Editing a helical minibinder against a bacterial DUF971 protein

The starting design was an 88-residue helical minibinder, modelled with three of its helices lying against the strands and loops of a bacterial DUF971 domain-containing protein.

Target sequence: MKTPIKIERIEGAGVKIKWNSGEENLLGFETLRTHCPCATCREKRGDSSHSKPITGGTSLLKVIEHTKDEELKLNQIRLIGNYAIGLDWADGHSTGIYTFQYLNELTERA

Starting binder: SYLLDAVAPLGPDILDFIVEQLAADEDADDALEDFLRHLREMRREARRRLRRAGGAERRRLERIERAIDRNIARAEAILRRMRARKAS

In silico complex, binder last:
Amino acid sequence: MKTPIKIERIEGAGVKIKWNSGEENLLGFETLRTHCPCATCREKRGDSSHSKPITGGTSLLKVIEHTKDEELKLNQIRLIGNYAIGLDWADGHSTGIYTFQYLNELTERA
Amino acid sequence: SYLLDAVAPLGPDILDFIVEQLAADEDADDALEDFLRHLREMRREARRRLRRAGGAERRRLERIERAIDRNIARAEAILRRMRARKAS
Repeated sequence: MKTPIKIERIEGAGVKIKWNSGEENLLGFETLRTHCPCATCREKRGDSSHSKPITGGTSLLKVIEHTKDEELKLNQIRLIGNYAIGLDWADGHSTGIYTFQYLNELTERA
Repeated sequence: SYLLDAVAPLGPDILDFIVEQLAADEDADDALEDFLRHLREMRREARRRLRRAGGAERRRLERIERAIDRNIARAEAILRRMRARKAS
């Protein structure tokens, strides 16, 4: 199992992971936030079927009040057992639990 | 109790996701066992809170407890399969 031996927040950049394989990766804050695995974030990405087209002027766009900077500012990384981390963002979003396997999948997409 | 508090506001779908992620790696049996211990701790805490809960909080905790129970059963079955394969 590929597991991190070091996880480090890099100011202005993202989360740096050194893996037990010796590999090191940097996951940008935007990548982590856009791919948060909580149910609300998955639904916003349209990971369920029936995402509406962007055309149509949905009220969801009109009620988005947070700045991009607040959504992408990482306040804390929490270690969860030997299998995951939790991320706390400045806009109050703290429900994302990223397994080490999911983090590795995200590094492969970048 | 951090895990229970993280799950409670948005519903229990994250528990299903974690089991699926850990089940996809045949070498993740120790990680799945650790998550299984966390699920059992969450169940104990959820049951403790349910003794005092009413109204909407009670309904939320009951939904979460059902999801915890479901994922305990799934995790136990998957863990047995993983460890049987490693022993053969």

The binder's first helix rested on target R78, I80, T40 and T95. Its second ran across target P37, Y83, I97, T99 and Y102, and its third met target M1, I80, N82 and Y83. Every structure and binding effect here was computed, and none was measured. Each candidate was compared with its parent, the best design up to that point, and all edits were to the binder.

The first candidate was L22→Q, replacing a second-helix leucine that lay against target Y83. Predicted binding was far weaker, and the model could not place the binder with confidence. A polar amide was probably a poor substitute for leucine beside that aromatic ring.

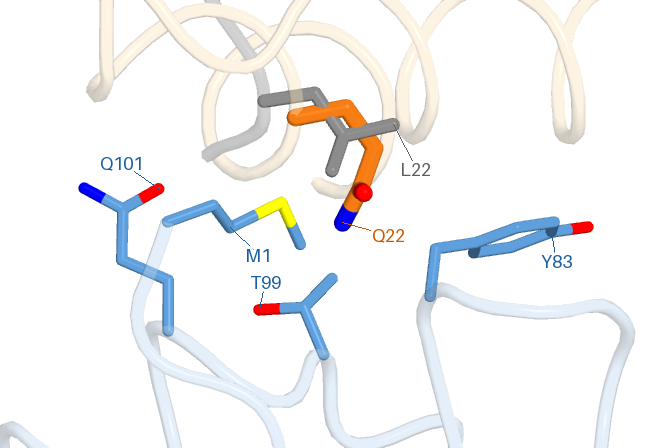
L22→Q laid onto the parent's pose near target M1, Y83, T99 and Q101, with the old side chain gray, the new one orange and target residues blue. Each close-up shows one of several predicted models, with close polar atoms joined by dashes; the text follows the consensus of the predictions, so the two can differ.

Next door, Q21→G removed a glutamine that hydrogen-bonded to target T99 and the backbone of Y102, while leaning on both residues. The result was a large predicted loss. Glycine only grazed target Q101, so the missing hydrogen bonds likely mattered, and glycine may also have loosened the helix.

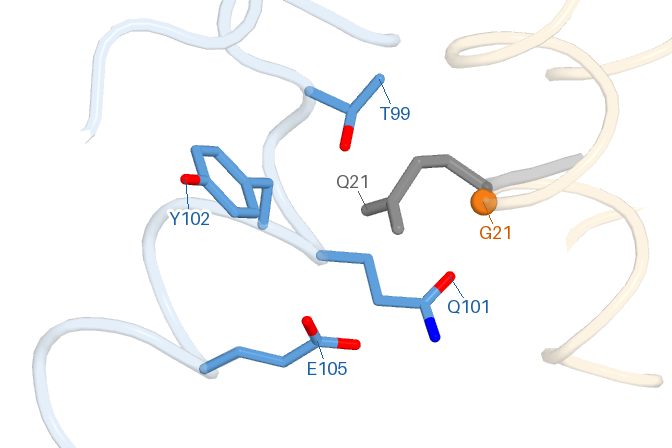
Q21→G with target T99, Q101, Y102 and E105.

Q21→R swapped that same hydrogen-bonding glutamine for a longer, charged side chain. Computed binding went down sharply. Arginine still touched target T99 and formed a salt bridge with E105, while binder D13 gained a hydrogen bond to target S51 and binder H38 lost target I80. As with glycine, the original hydrogen bonds were gone, and the new interactions apparently could not replace them.

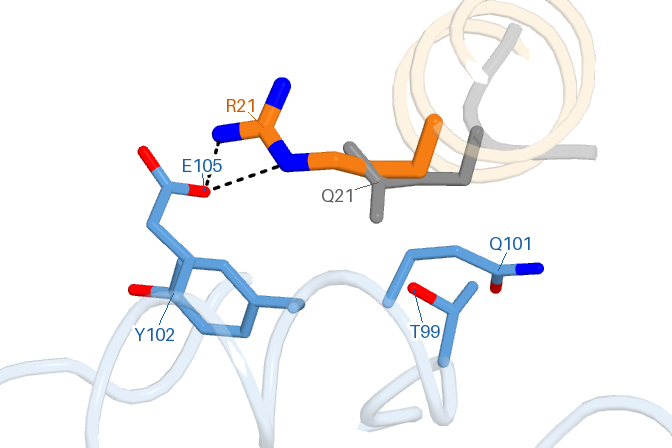
Q21→R with target T99, Q101, Y102 and E105.

One candidate paired L3→F with L10→M in the first helix, where L3 touched target I80 and L10 touched target T40 and T95. Predicted binding was weaker. Phenylalanine stayed on I80, and methionine met T95 and I97. Binder Y2 gained a hydrogen bond to target R78, but binder I14 and H38 lost target I97 and I80, respectively. The new shapes may have disturbed nearby packing, though neither edit could be blamed alone.

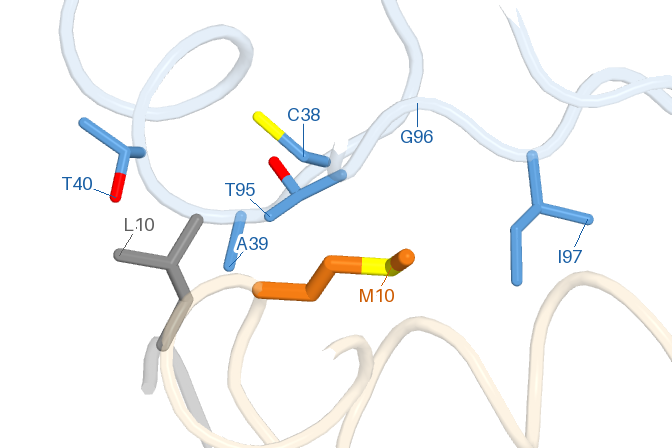
L10→M with target C38, A39, T40, T95, G96 and I97.

In the third helix, H38→F replaced a histidine that nestled against target I80 and Y83 and hydrogen-bonded to the tyrosine. This brought a large predicted loss and left the binder's placement uncertain. Phenylalanine keeps a flat ring but lacks histidine's nitrogens, which suggests that the site needed a polar partner for Y83.

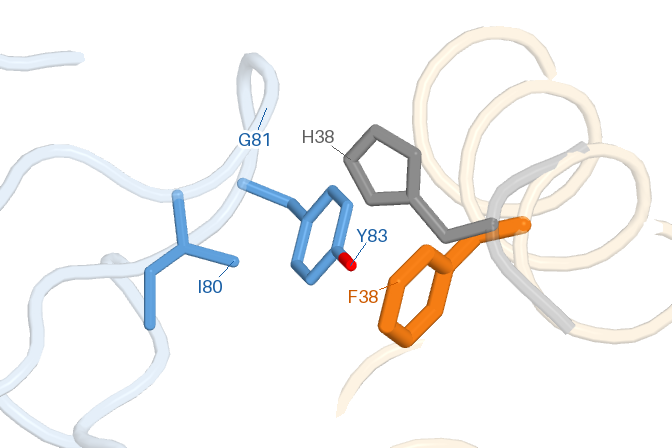
H38→F with target I80, G81 and Y83.

L10→D came together with F17→W. The leucine lay on target T40 and T95, and the second-helix phenylalanine on target P37 and Y102. Computed binding went up, and this candidate became the parent. Aspartate touched target A39, while tryptophan kept the old contacts and added T99. A broader ring and a polar residue at position 10 could each have helped, but their shares could not be separated.

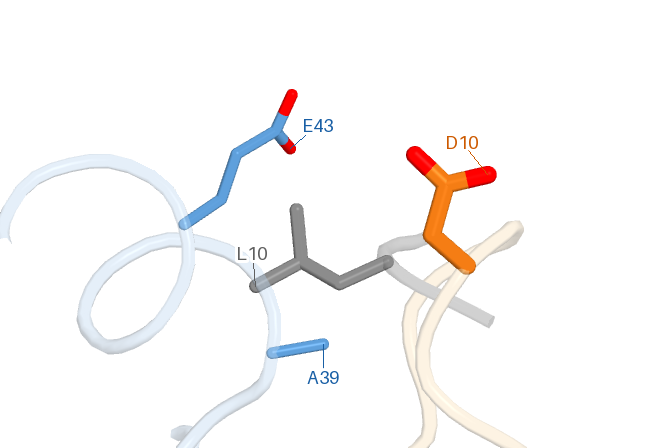
L10→D near target A39 and E43, with the old binder laid onto the new pose.

Y2→K replaced a first-helix tyrosine that rested on target R78 and I80 and, in this parent, hydrogen-bonded to the backbone of S94. Predicted binding was about the same, so tyrosine stayed. Lysine touched only R78, bringing like charges close together. The contacts did not explain why this cost so little.

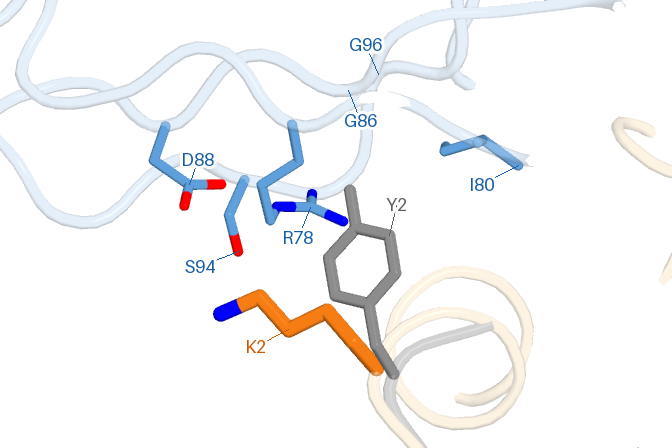
Y2→K with target R78, I80, G86, D88, S94 and G96.

D10→N removed the charge from the aspartate beside target A39. Computed binding held roughly level, and the edit was not kept. Asparagine hydrogen-bonded to target T40 and T95, suggesting that a neutral polar group could serve here about as well as an acid.

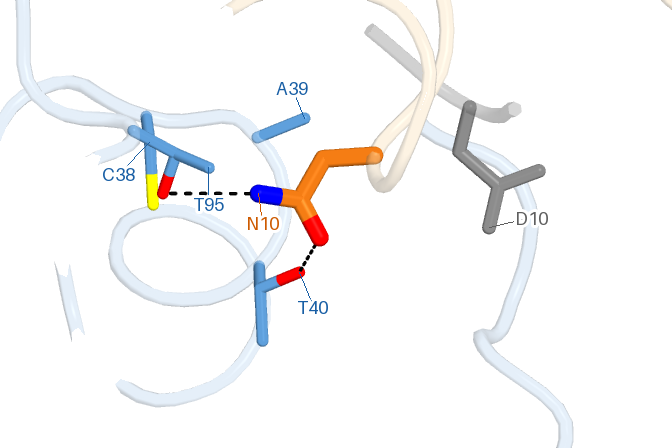
D10→N near target C38, A39, T40 and T95, with the old binder laid onto the new pose.

A31→S added a hydroxyl to a third-helix alanine that touched target M1. There was no clear predicted gain or loss, and alanine remained. Serine hydrogen-bonded to target N82, while binder A28 picked up M1 and binder W17 reached target R42. Either small residue seemed to fit.

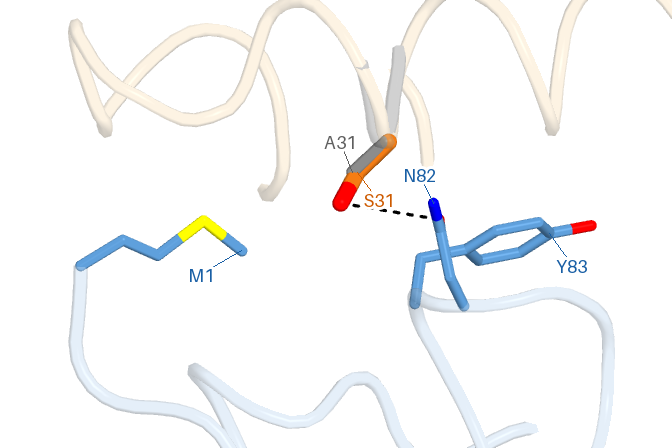
A31→S with target M1, N82 and Y83.

I18→M changed a second-helix isoleucine seated on target I97 and T99. The outcome was a predicted loss. Methionine touched target Y83 and I97 but left T99, and the hydrogen bonds from binder Y2 to target S94 and from binder Q21's backbone to target Q101 disappeared. The branched isoleucine probably filled this spot better than a flexible chain.

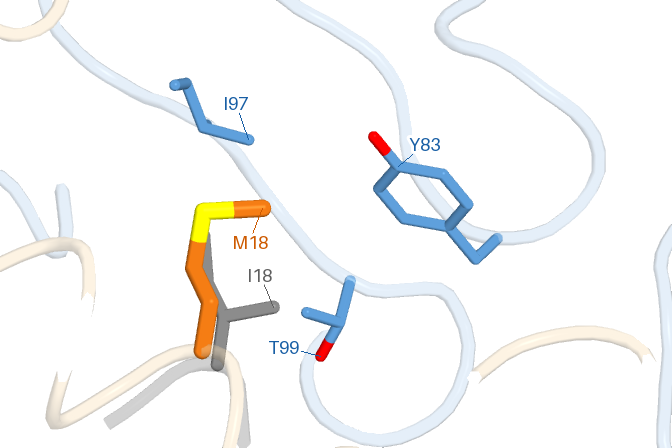
I18→M with target Y83, I97 and T99.

A6→F enlarged a first-helix alanine that only brushed target T95. Predicted binding was weaker. The ring reached target R78, S94, T95 and I97, but binder Y2 lost its hydrogen bond to S94. Despite the added contact, the ring may have crowded the helix against the target.

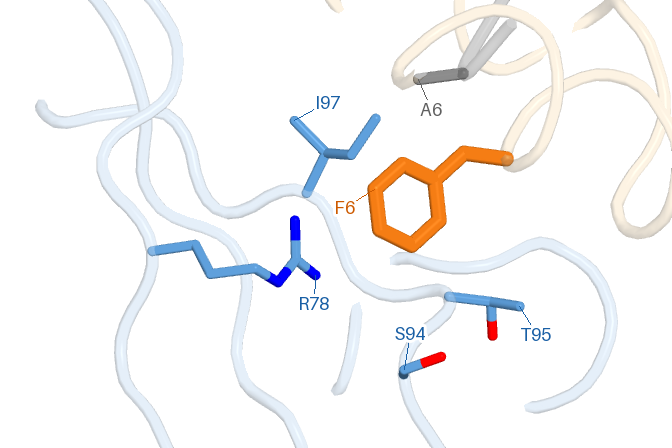
A6→F with target R78, S94, T95 and I97.

D25→V altered the loop after the second helix, where aspartate lay against target M1. This gave a predicted gain and became the new parent. Valine kept M1 and added target Q101, although binder L22 left target Y83 and the same Y2 and Q21 hydrogen bonds were lost. A small hydrophobic side chain likely suited the methionine better than a charged one.

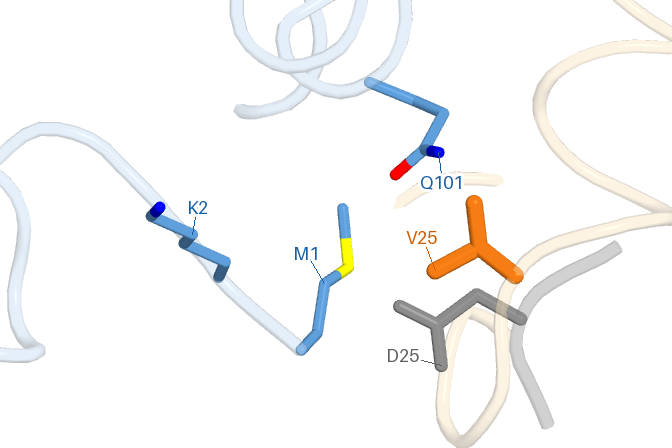
D25→V with target M1, K2 and Q101.

L3→R and A6→P arrived together, replacing the leucine on target I80 and the alanine that skimmed target S94 and T95. Computed binding fell steeply. Neither new residue kept a consistent hold on the target, and binder L4 now met target I97. Proline could have distorted the helix, and arginine gave up a hydrophobic contact, so either might have been responsible.

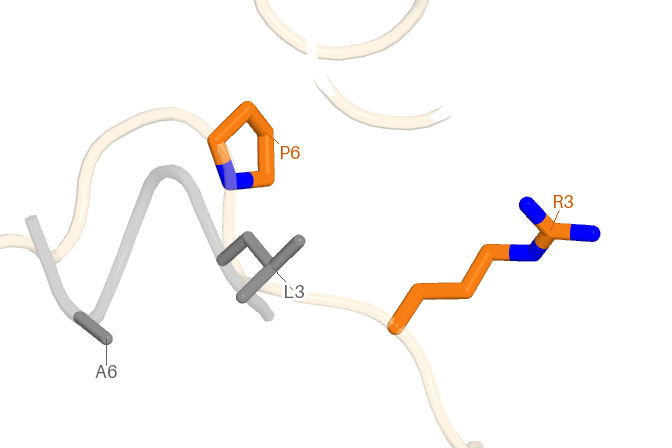
L3→R and A6→P, with the old binder laid onto the new pose and no target residue near enough to draw.

D30→E lengthened a third-helix acid that made only glancing contact with target N82. Predicted binding was essentially unchanged, and the parent stood. Glutamate was just as marginal a neighbor to N82, as might be expected at the interface's edge.

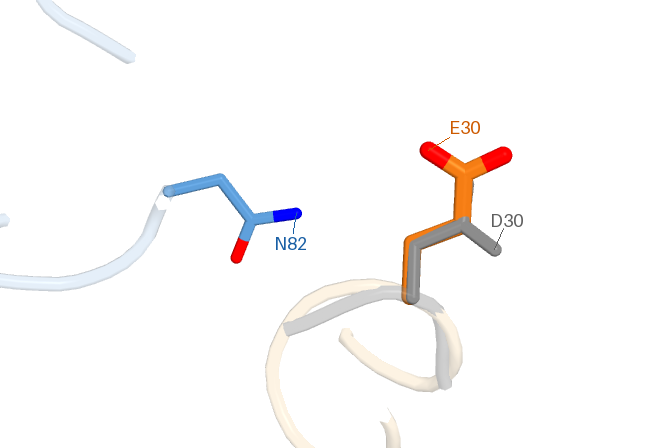
D30→E with target N82.

A31→Y put an aromatic ring in place of the alanine touching target M1. Computed binding went down. Tyrosine contacted target M1, N82 and Y83 and hydrogen-bonded to T3, and binder L22 regained Y83. Since serine had been tolerated, bulk was a plausible problem, though the contacts alone did not show why.

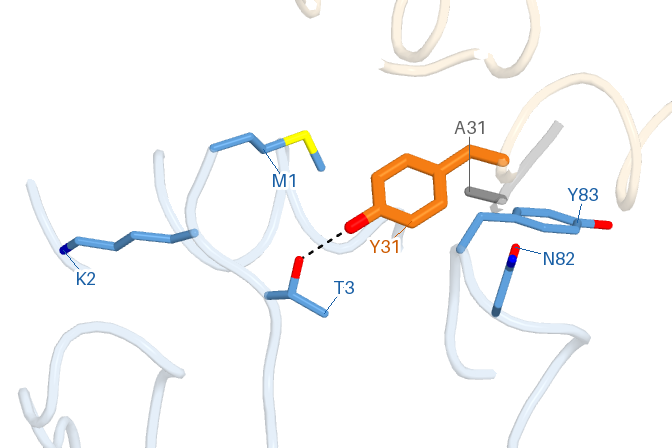
A31→Y with target M1, K2, T3, N82 and Y83.

D34→W replaced a third-helix aspartate that sat against target N82 and Y83 and hydrogen-bonded to the N82 backbone. The predicted loss was large, and no reliable binding arrangement emerged. Tryptophan was probably too big for the space beside this target loop.

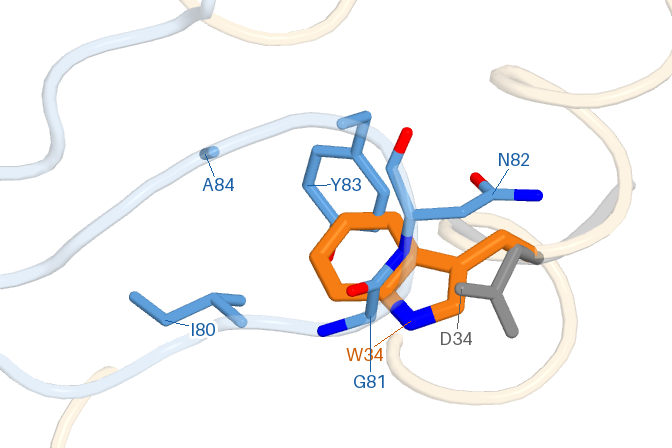
D34→W laid onto the parent's pose, with target I80, G81, N82, Y83 and A84.

D10→I replaced an aspartate that, in the current parent, touched target C38, A39 and T95 and hydrogen-bonded to the backbones of A39 and T40 and to the T40 side chain. Predicted binding was weaker. Isoleucine kept contact with C38 and T95, but its side chain could not hydrogen-bond. Together with the tolerated asparagine, this pointed to a preference for a polar group.

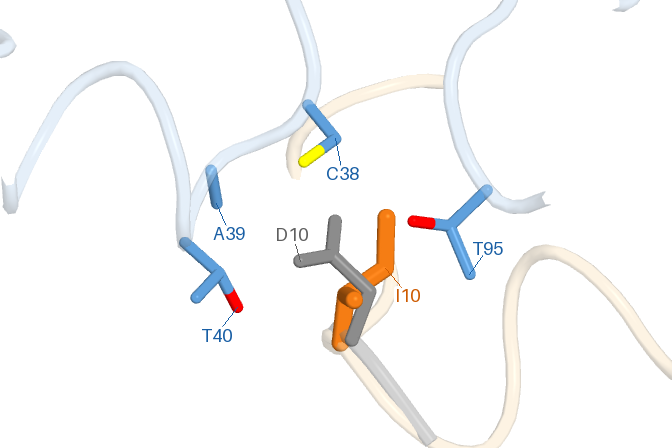
D10→I with target C38, A39, T40 and T95.

D34→S shortened the aspartate that lay on target Y83 and hydrogen-bonded to the N82 backbone. Computed binding stayed about level, and the edit was not adopted. Serine touched Y83 without the hydrogen bond, so that bond appeared dispensable, and size was the likelier trouble with tryptophan.

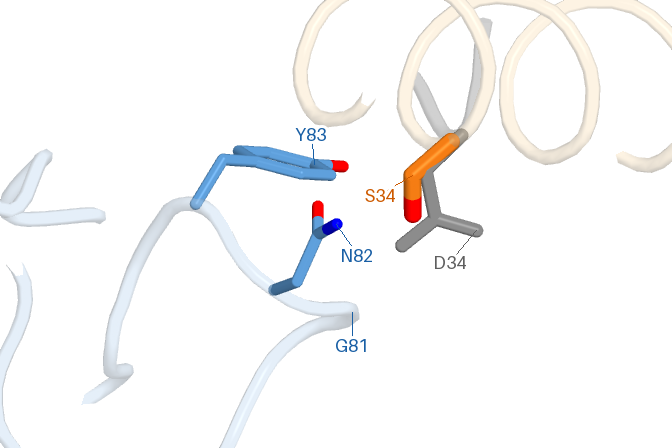
D34→S with target G81, N82 and Y83.

The best design overall carried L10→D, F17→W and D25→V. Its predicted binding was far stronger than the starting design's, and its interface was modelled with confidence.

Final binder: SYLLDAVAPDGPDILDWIVEQLAAVEDADDALEDFLRHLREMRREARRRLRRAGGAERRRLERIERAIDRNIARAEAILRRMRARKAS

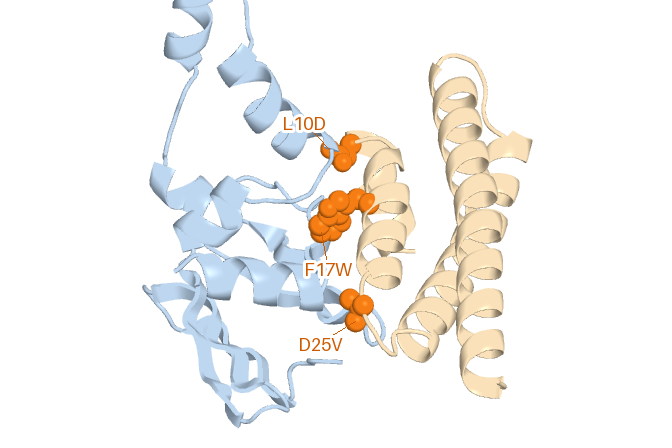
The final complex, with the target pale blue, the binder pale orange and side chains that differ from the start as orange spheres.

Against this target, the predictions favor a hydrophobic center held by well-placed polar groups. Binder I14, W17 and I18 covered target P37, I97, T99 and Y102, while binder L3 rested on target I80 and binder F35 on target Y83. Binder Q21 supplied hydrogen bonds to target T99 and Y102, and binder H38 to target Y83, and their tested replacements all brought large predicted losses. Position 10 did well with aspartate or asparagine facing the start of the target helix at A39 and T40, and position 25 with valine beside target M1.

The predictions also favor keeping leucine at binder position 22 and branched isoleucine at 18, while positions 2 and 30 tolerated the swaps tried. They argue against large aromatic side chains at 6, 31 and 34, and against pairing arginine at 3 with proline at 6. Extra contacts alone were no guarantee of stronger computed binding.